Biochemist: The site on this target, a ferredoxin from Bacillota, mixes greasy helical surfaces with charged side chains. How does a minibinder cover the hydrocarbon without stranding a charge away from water?

The target: MKMSIGEKKILFVFGCPNREATVDRLYQVADLIPDPAGRKAVEVLADKLDSEGVEKWYRCFFYNMKLEMEAYYRHKAILNRIVGGSMEVDNDEIDED

The starting binder: SEEEIIAALLRLLAEAGEDPDEKLEAAKRAGGSPGMVIAFLLRAYWKARQKRNGGKRPTYSPAQKAVLNAALTAFMKLLRKDN

Co-folded model of the target and the binder:
Amino acid sequence: MKMSIGEKKILFVFGCPNREATVDRLYQVADLIPDPAGRKAVEVLADKLDSEGVEKWYRCFFYNMKLEMEAYYRHKAILNRIVGGSMEVDNDEIDED
Amino acid sequence: SEEEIIAALLRLLAEAGEDPDEKLEAAKRAGGSPGMVIAFLLRAYWKARQKRNGGKRPTYSPAQKAVLNAALTAFMKLLRKDN
């Protein structure tokens, strides 16, 4: 199954390895979203995961997606630290060299 | 405001039995923006609630719903911007 980066972000934040629990959680989340477009986006994702045949590959897909997103956010956090480290050197009498 | 949403989520985390300082620090380390901090605090809150409810749907008070509505609005706005 192909997922957009936005769908992967939703699934990373709210999903789990259990397909049925994830589908249930996504519908709960959708019910709490006030914006109709945002609600629909989450409902569409839940519908995709609730379709026939997904159970066979969902667990493996979830773990692979989780690793992908963990690397994605780790990479962004490292870039933020490099920028922040430069600013820290300029900001303080503490010698970091 | 995002700062008010974050503060409210931290209070919800504390009510759910989590250490809000620990969760905030973890969220800041993982996220580079206030919107992503909100997303990771939401994630932590839902994990805590699901764990306590044994997988059943938790019931939210009106005050809890209001915080969740605001937090989810901010998160969905972030996703639209990044897509």
């Amino acid at each position: 199954m192909k997922m957009s980066i936005g769908e992967k972000k939703i699934l990373f934040v709210f999903g789990c390895p259990n397909r049925e629990a994830t589908v249930d959680r996504l519908y709960q989340v959708a019910d709490l979203i006030p914006d109709p477009a945002g609600r629909k986006a989450v409902e569409v994702l839940a519908d995709k995961l609730d379709s026939e045949g997904v159970e066979k590959w969902y667990r493996c897909f979830f773990y692979n997606m989780k690793l992908e997103m963990e690397a994605y956010y780790r990479h962004k956090a490292i870039l933020n630290r490099i920028v922040g480290g430069s600013m820290e050197v300029d900001n303080d009498e503490i010698d970091e060299d | 405001s995002e700062e008010e949403i974050i503060a409210a989520l931290l209070r919800l985390l504390a009510e759910a039995g989590e250490d809000p300082d620990e969760k905030l620090e973890a969220a800041k380390r993982a996220g580079g923006s206030p919107g992503m901090v909100i997303a990771f605090l939401l994630r932590a809150y839902w994990k805590a609630r699901q764990k306590r409810n044994g997988g059943k749907r938790p019931t939210y008070s009106p005050a809890q719903k209001a915080v969740l509505n605001a937090a989810l609005t901010a998160f969905m706005k972030l996703l639209r911007k990044d897509n």

Structural biologist: All structures and outcomes here are computed, not measured. The starting binder lays helices 3 and 4 across the target's Phe12, Val13, Phe14, Val29, Leu32 and Ile33, with the target's Lys9 and Arg25 nearby. Each variant is built on the best design so far and compared with it.

Biochemist: Does D82Q impair binding?

Structural biologist: No, predicted binding is left intact. The binder's loop residue Asp82 forms a salt bridge with target Lys9, and glutamine substitutes a hydrogen bond, which seems to serve as well. The starting design stays.

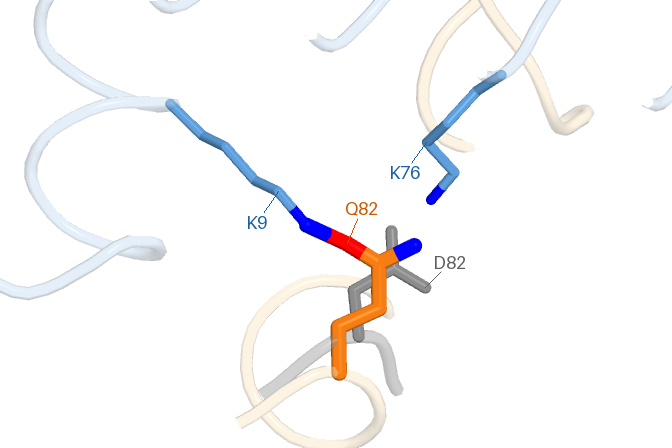
D82Q beside target Lys9 and Lys76, with the old side chain gray, the new one orange and target residues blue. These views use one predicted model apiece and draw its polar contacts as dashes; a bond that most other predictions lack is treated as absent in the text.

Biochemist: Would ordering A39G with K47D give me a better binder?

Structural biologist: Yes, a better one is predicted, and both changes carry forward. On helix 3, Lys47 only grazes target Arg25, another positive residue, whereas Asp47 forms a salt bridge with it. Gly39 gives up most of alanine's contact with target Val13, but the binder shifts and its Met36 and Phe40 reach that valine. Either effect could explain the gain.

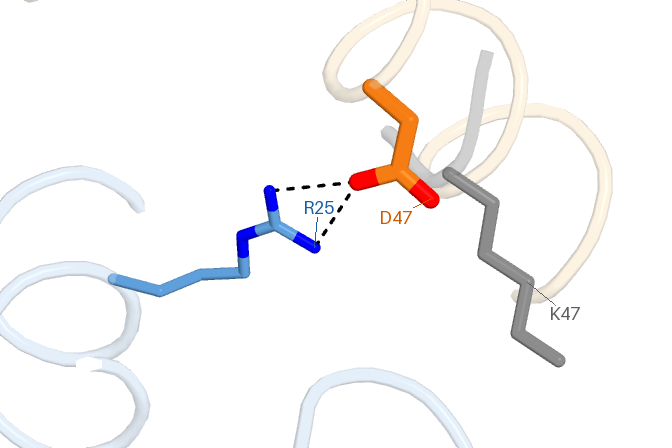
K47D beside target Arg25.

Biochemist: Any binding benefit from L42V?

Structural biologist: No benefit and no harm are predicted. The shorter valine still rests against target Phe14, as leucine does. Leu42 stays.

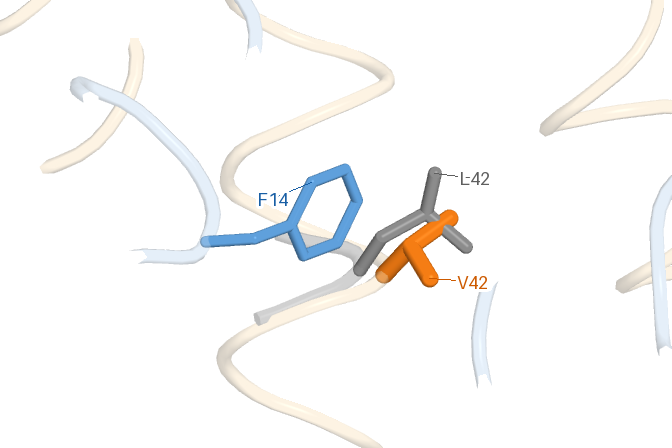
L42V beside target Phe14.

Biochemist: Do R57S and L68K give the target a stronger partner than the best design so far?

Structural biologist: No, a weaker one is expected, so both are dropped. Serine loses the binder loop's salt bridge to target Asp31 and most of its contact with target Gln28. Binder position 68 only skims target Leu32 either way, though lysine brings a charge near that greasy side chain. The lost bridge is a plausible cause, but it isn't isolated.

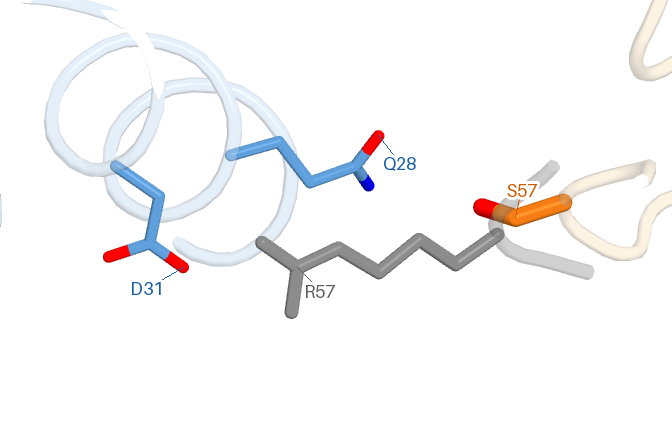
R57S beside target Gln28 and Asp31.

Biochemist: Verdict on L72V with F75I?

Structural biologist: Strongly detrimental in the prediction, and neither is kept. On helix 4, Leu72 nestles among target Val29, Leu32 and Ile33, which valine hardly reaches. Ile75 retains phenylalanine's contacts with target Val13 and Phe14, but the binder shifts. The smaller, beta-branched pair probably fills this surface poorly.

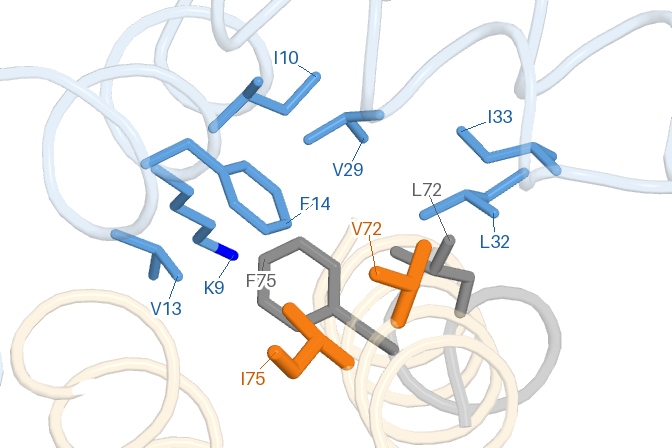
L72V and F75I among target Val13, Phe14, Val29, Leu32 and Ile33.

Biochemist: Does F40L with L72E impair binding?

Structural biologist: Yes, predicted binding is severely impaired, and the pair is dropped. The binder can't be placed reliably, so its new contacts are unknown. Its Phe40 normally covers target Phe12 and Val13, and its Leu72 sits amid hydrocarbon. Burying a glutamate there should be costly, though losing the ring may contribute.

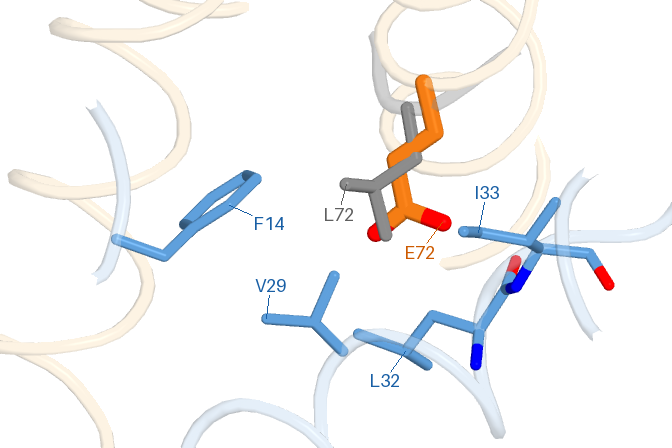
L72E with target Phe14, Val29, Leu32 and Ile33.

Biochemist: Would R43Y with K81H give me a better binder?

Structural biologist: No, an equivalent one is predicted, so neither is adopted. Tyr43 keeps arginine's contact with target Phe14 but loses its hydrogen bonds to the target backbone at Val13 and Gly15. The binder's Asp47 salt bridge also goes. Removing a positive charge near target Arg25 may compensate. Neither residue at binder position 81 holds a contact.

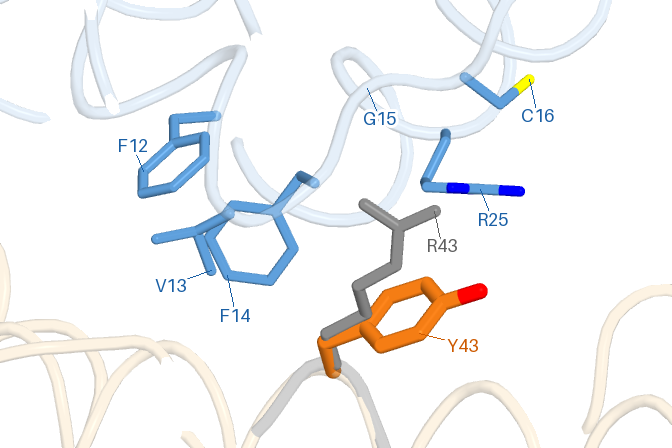
R43Y near target Val13, Phe14, Gly15 and Arg25.

Biochemist: Any benefit from Q50M with R80Q?

Structural biologist: None predicted, and no harm. The binder's Gln50 merely brushes target Arg25, while Met50 and both residues at position 80 lack a lasting partner. Little seems to be at stake, and neither change is kept.

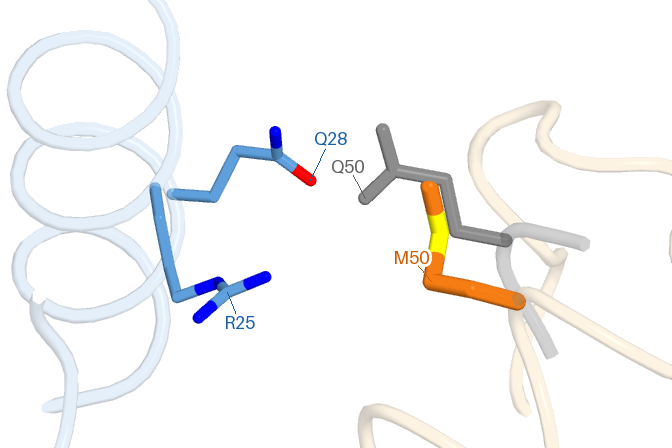
Q50M near target Arg25 and Gln28.

Biochemist: Does K81R give the target a stronger partner?

Structural biologist: No, an equivalent one is expected. Neither side chain engages the target consistently from this loop. The binder's Arg57 loses its bridge to target Asp31 without evident cost, which cautions against blaming that bridge alone for the R57S and L68K result. Lys81 stays.

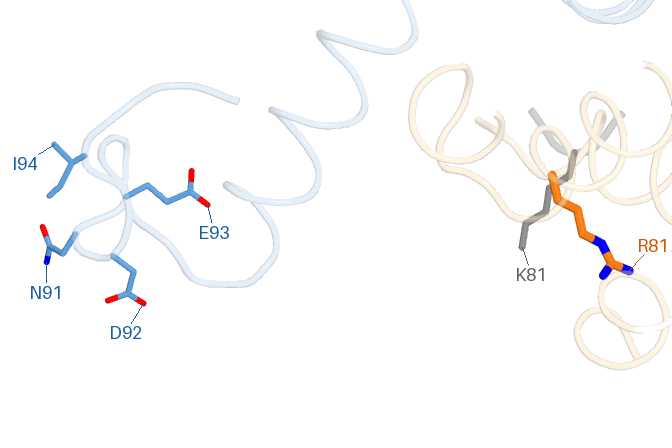
K81R with target Asn91, Asp92, Glu93 and Ile94.

Biochemist: Verdict on P34V with F40I?

Structural biologist: Detrimental, by prediction, so both are dropped. The binder's Phe40 lies against target Phe12 and Val13, whereas isoleucine only grazes Val13. Binder position 34 stays off the interface, and a new backbone hydrogen bond from binder Gly32 to target Asn80 doesn't rescue the variant. Lost aromatic packing is the likelier cause, although replacing proline could alter helix 3.

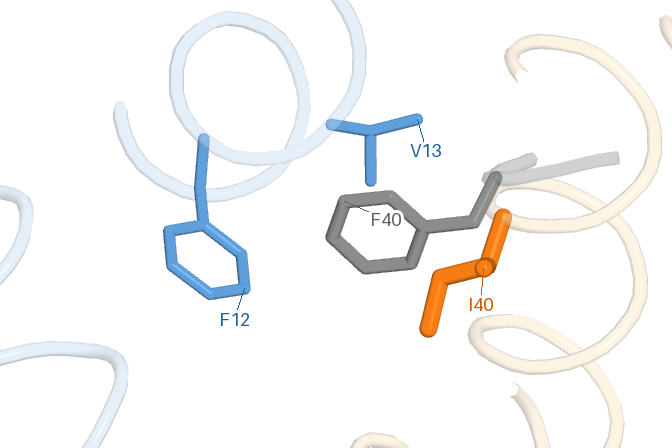
F40I beside target Phe12 and Val13.

Biochemist: Does N69Q impair binding?

Structural biologist: No, modelled binding is left intact. Glutamine keeps asparagine's contact with target Pro34 and extends to target Leu32, without a clear gain. Asn69 stays.

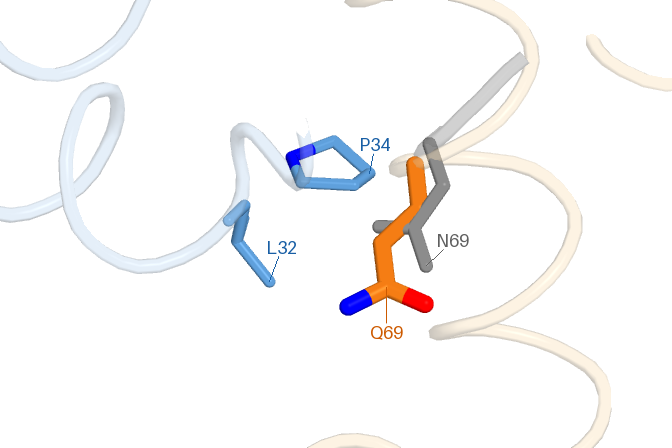
N69Q beside target Leu32 and Pro34.

Biochemist: Would ordering A30Y with F75D give me a better binder?

Structural biologist: No, a far worse one is predicted, and it is discarded. Alanine scarcely meets target Phe12 and Tyr73, while Tyr30 presses against both and hydrogen-bonds to target Glu70. But Asp75 loses nearly all of phenylalanine's contact with target Val13 and Phe14, and helix 4 loses contacts with target Ile10 and Val42. A carboxylate facing hydrocarbon probably outweighs anything the tyrosine adds.

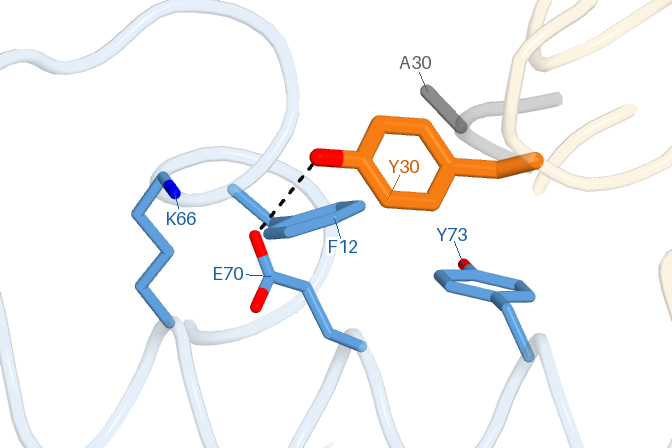
A30Y near target Phe12, Lys66, Glu70 and Tyr73.

Biochemist: Any binding benefit from L78E with L79V?

Structural biologist: Yes, a predicted benefit, and both carry forward. The binder's Leu78 has no regular partner, but Glu78 makes a salt bridge and a backbone hydrogen bond with target Lys9. Valine at 79 keeps leucine's contact with target Ile10 and trades target Lys9 for Gly6. The binder's Arg80 also pairs with target Asp35. Better charge matching may be responsible, but the two changes can't be credited separately.

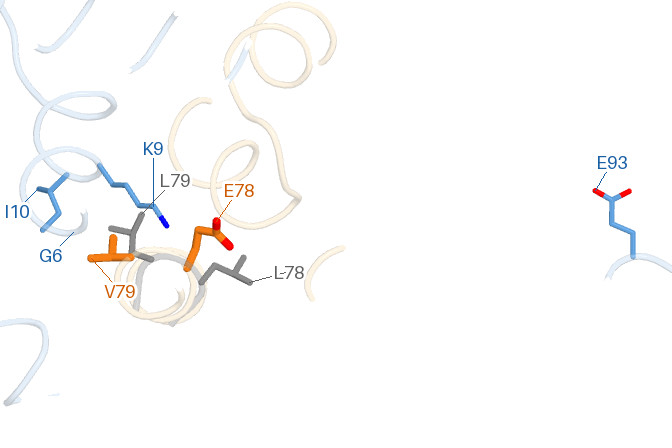
L78E and L79V near target Gly6, Lys9 and Ile10.

Biochemist: Does R80E give the target a stronger partner?

Structural biologist: No, an equivalent one is predicted. Glutamate loses the salt bridge to target Asp35 and finds no replacement, suggesting that this pair contributes little. Arg80 stays.

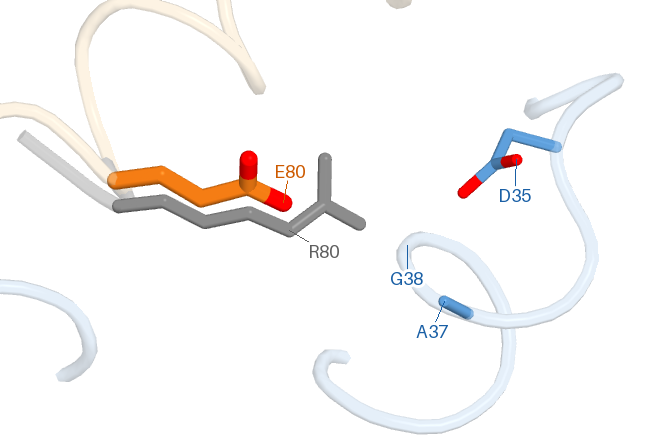
R80E near target Asp35, Ala37 and Gly38.

Biochemist: Verdict on W46I?

Structural biologist: Beneficial in the prediction, and it carries forward. The binder's Trp46 leans on target Gln28, Val29 and Leu32, which isoleucine only skims, so the local contacts don't explain the gain. Removing bulk may let binder neighbours settle: Arg43 gains a hydrogen bond to the backbone of target Phe14, Gln50 gains one to target Gln28, and Tyr60 meets target Leu32.

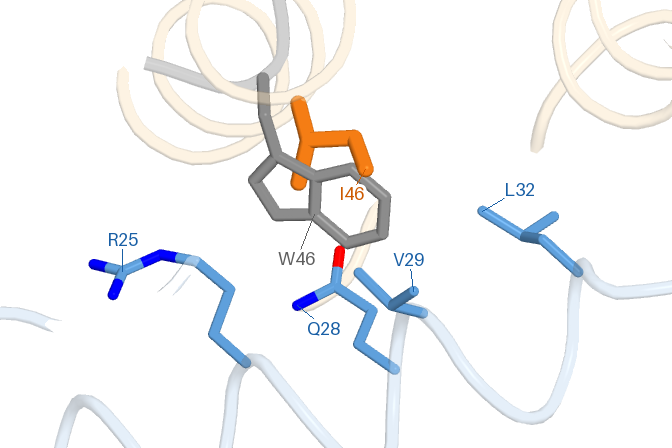
W46I beside target Arg25, Gln28, Val29 and Leu32.

Biochemist: Does E25N impair binding?

Structural biologist: No, binding is expected to hold. This helix 2 position stays clear of the target with either residue. The binder's Asn69 gains a hydrogen bond to the backbone of target Leu32, to no evident advantage. Glu25 stays.

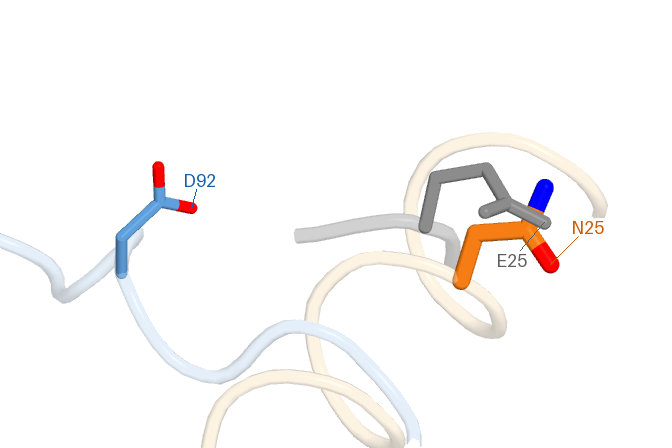
E25N with target Asp92.

Biochemist: Would P34K with R80K give me a better binder?

Structural biologist: No, an equivalent one is predicted, and neither is kept. Binder position 34 still has no stable partner, and Lys80 reduces arginine's salt bridge with target Asp35 to a glancing contact. Again that bridge looks dispensable.

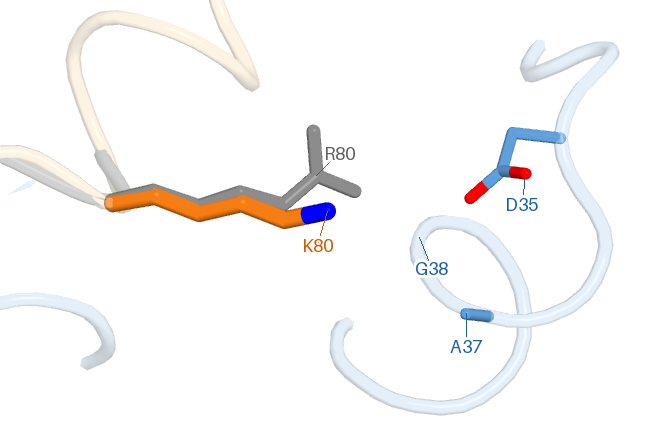
R80K near target Asp35, Ala37 and Gly38.

Biochemist: Which design ranks best overall?

Structural biologist: The one carrying A39G, W46I, K47D, L78E and L79V. It ranks far above the start, with a confidently predicted interface.

Its sequence: SEEEIIAALLRLLAEAGEDPDEKLEAAKRAGGSPGMVIGFLLRAYIDARQKRNGGKRPTYSPAQKAVLNAALTAFMKEVRKDN

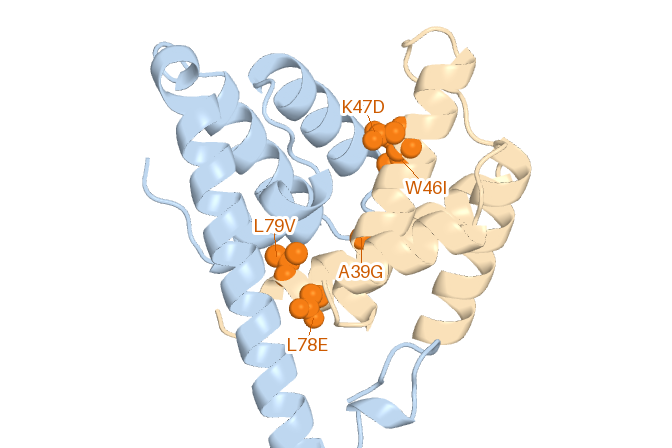
The final complex, with the target pale blue, the binder pale orange and side chains that differ from the start as orange spheres.

Biochemist: So what does this target want from a binder?

Structural biologist: The predictions favor a well-filled hydrophobic centre. The binder's Leu72 sits among target Phe14, Val29, Leu32 and Ile33, its Phe75 covers target Ile10, Val13 and Phe14, and its Phe40 covers target Phe12 and Val13. The binder's Met36, Leu42, Met76 and Val79 extend that surface. Bigger isn't always better, since isoleucine outranks tryptophan at position 46.

Around the edge, they favor designs with acidic binder residues at 47 and 78, though each arrives alongside another change. Asp47 pairs with target Arg25. In the final complex, Glu78 hydrogen-bonds to target Tyr73 and holds target Lys9 through its backbone. Binder positions 80 to 82 tolerate the substitutions tried.

They argue against charges at binder positions 72 and 75, and against smaller side chains there or at 40. That advice rests on paired changes, but every variant that alters one of those positions is predicted to bind worse.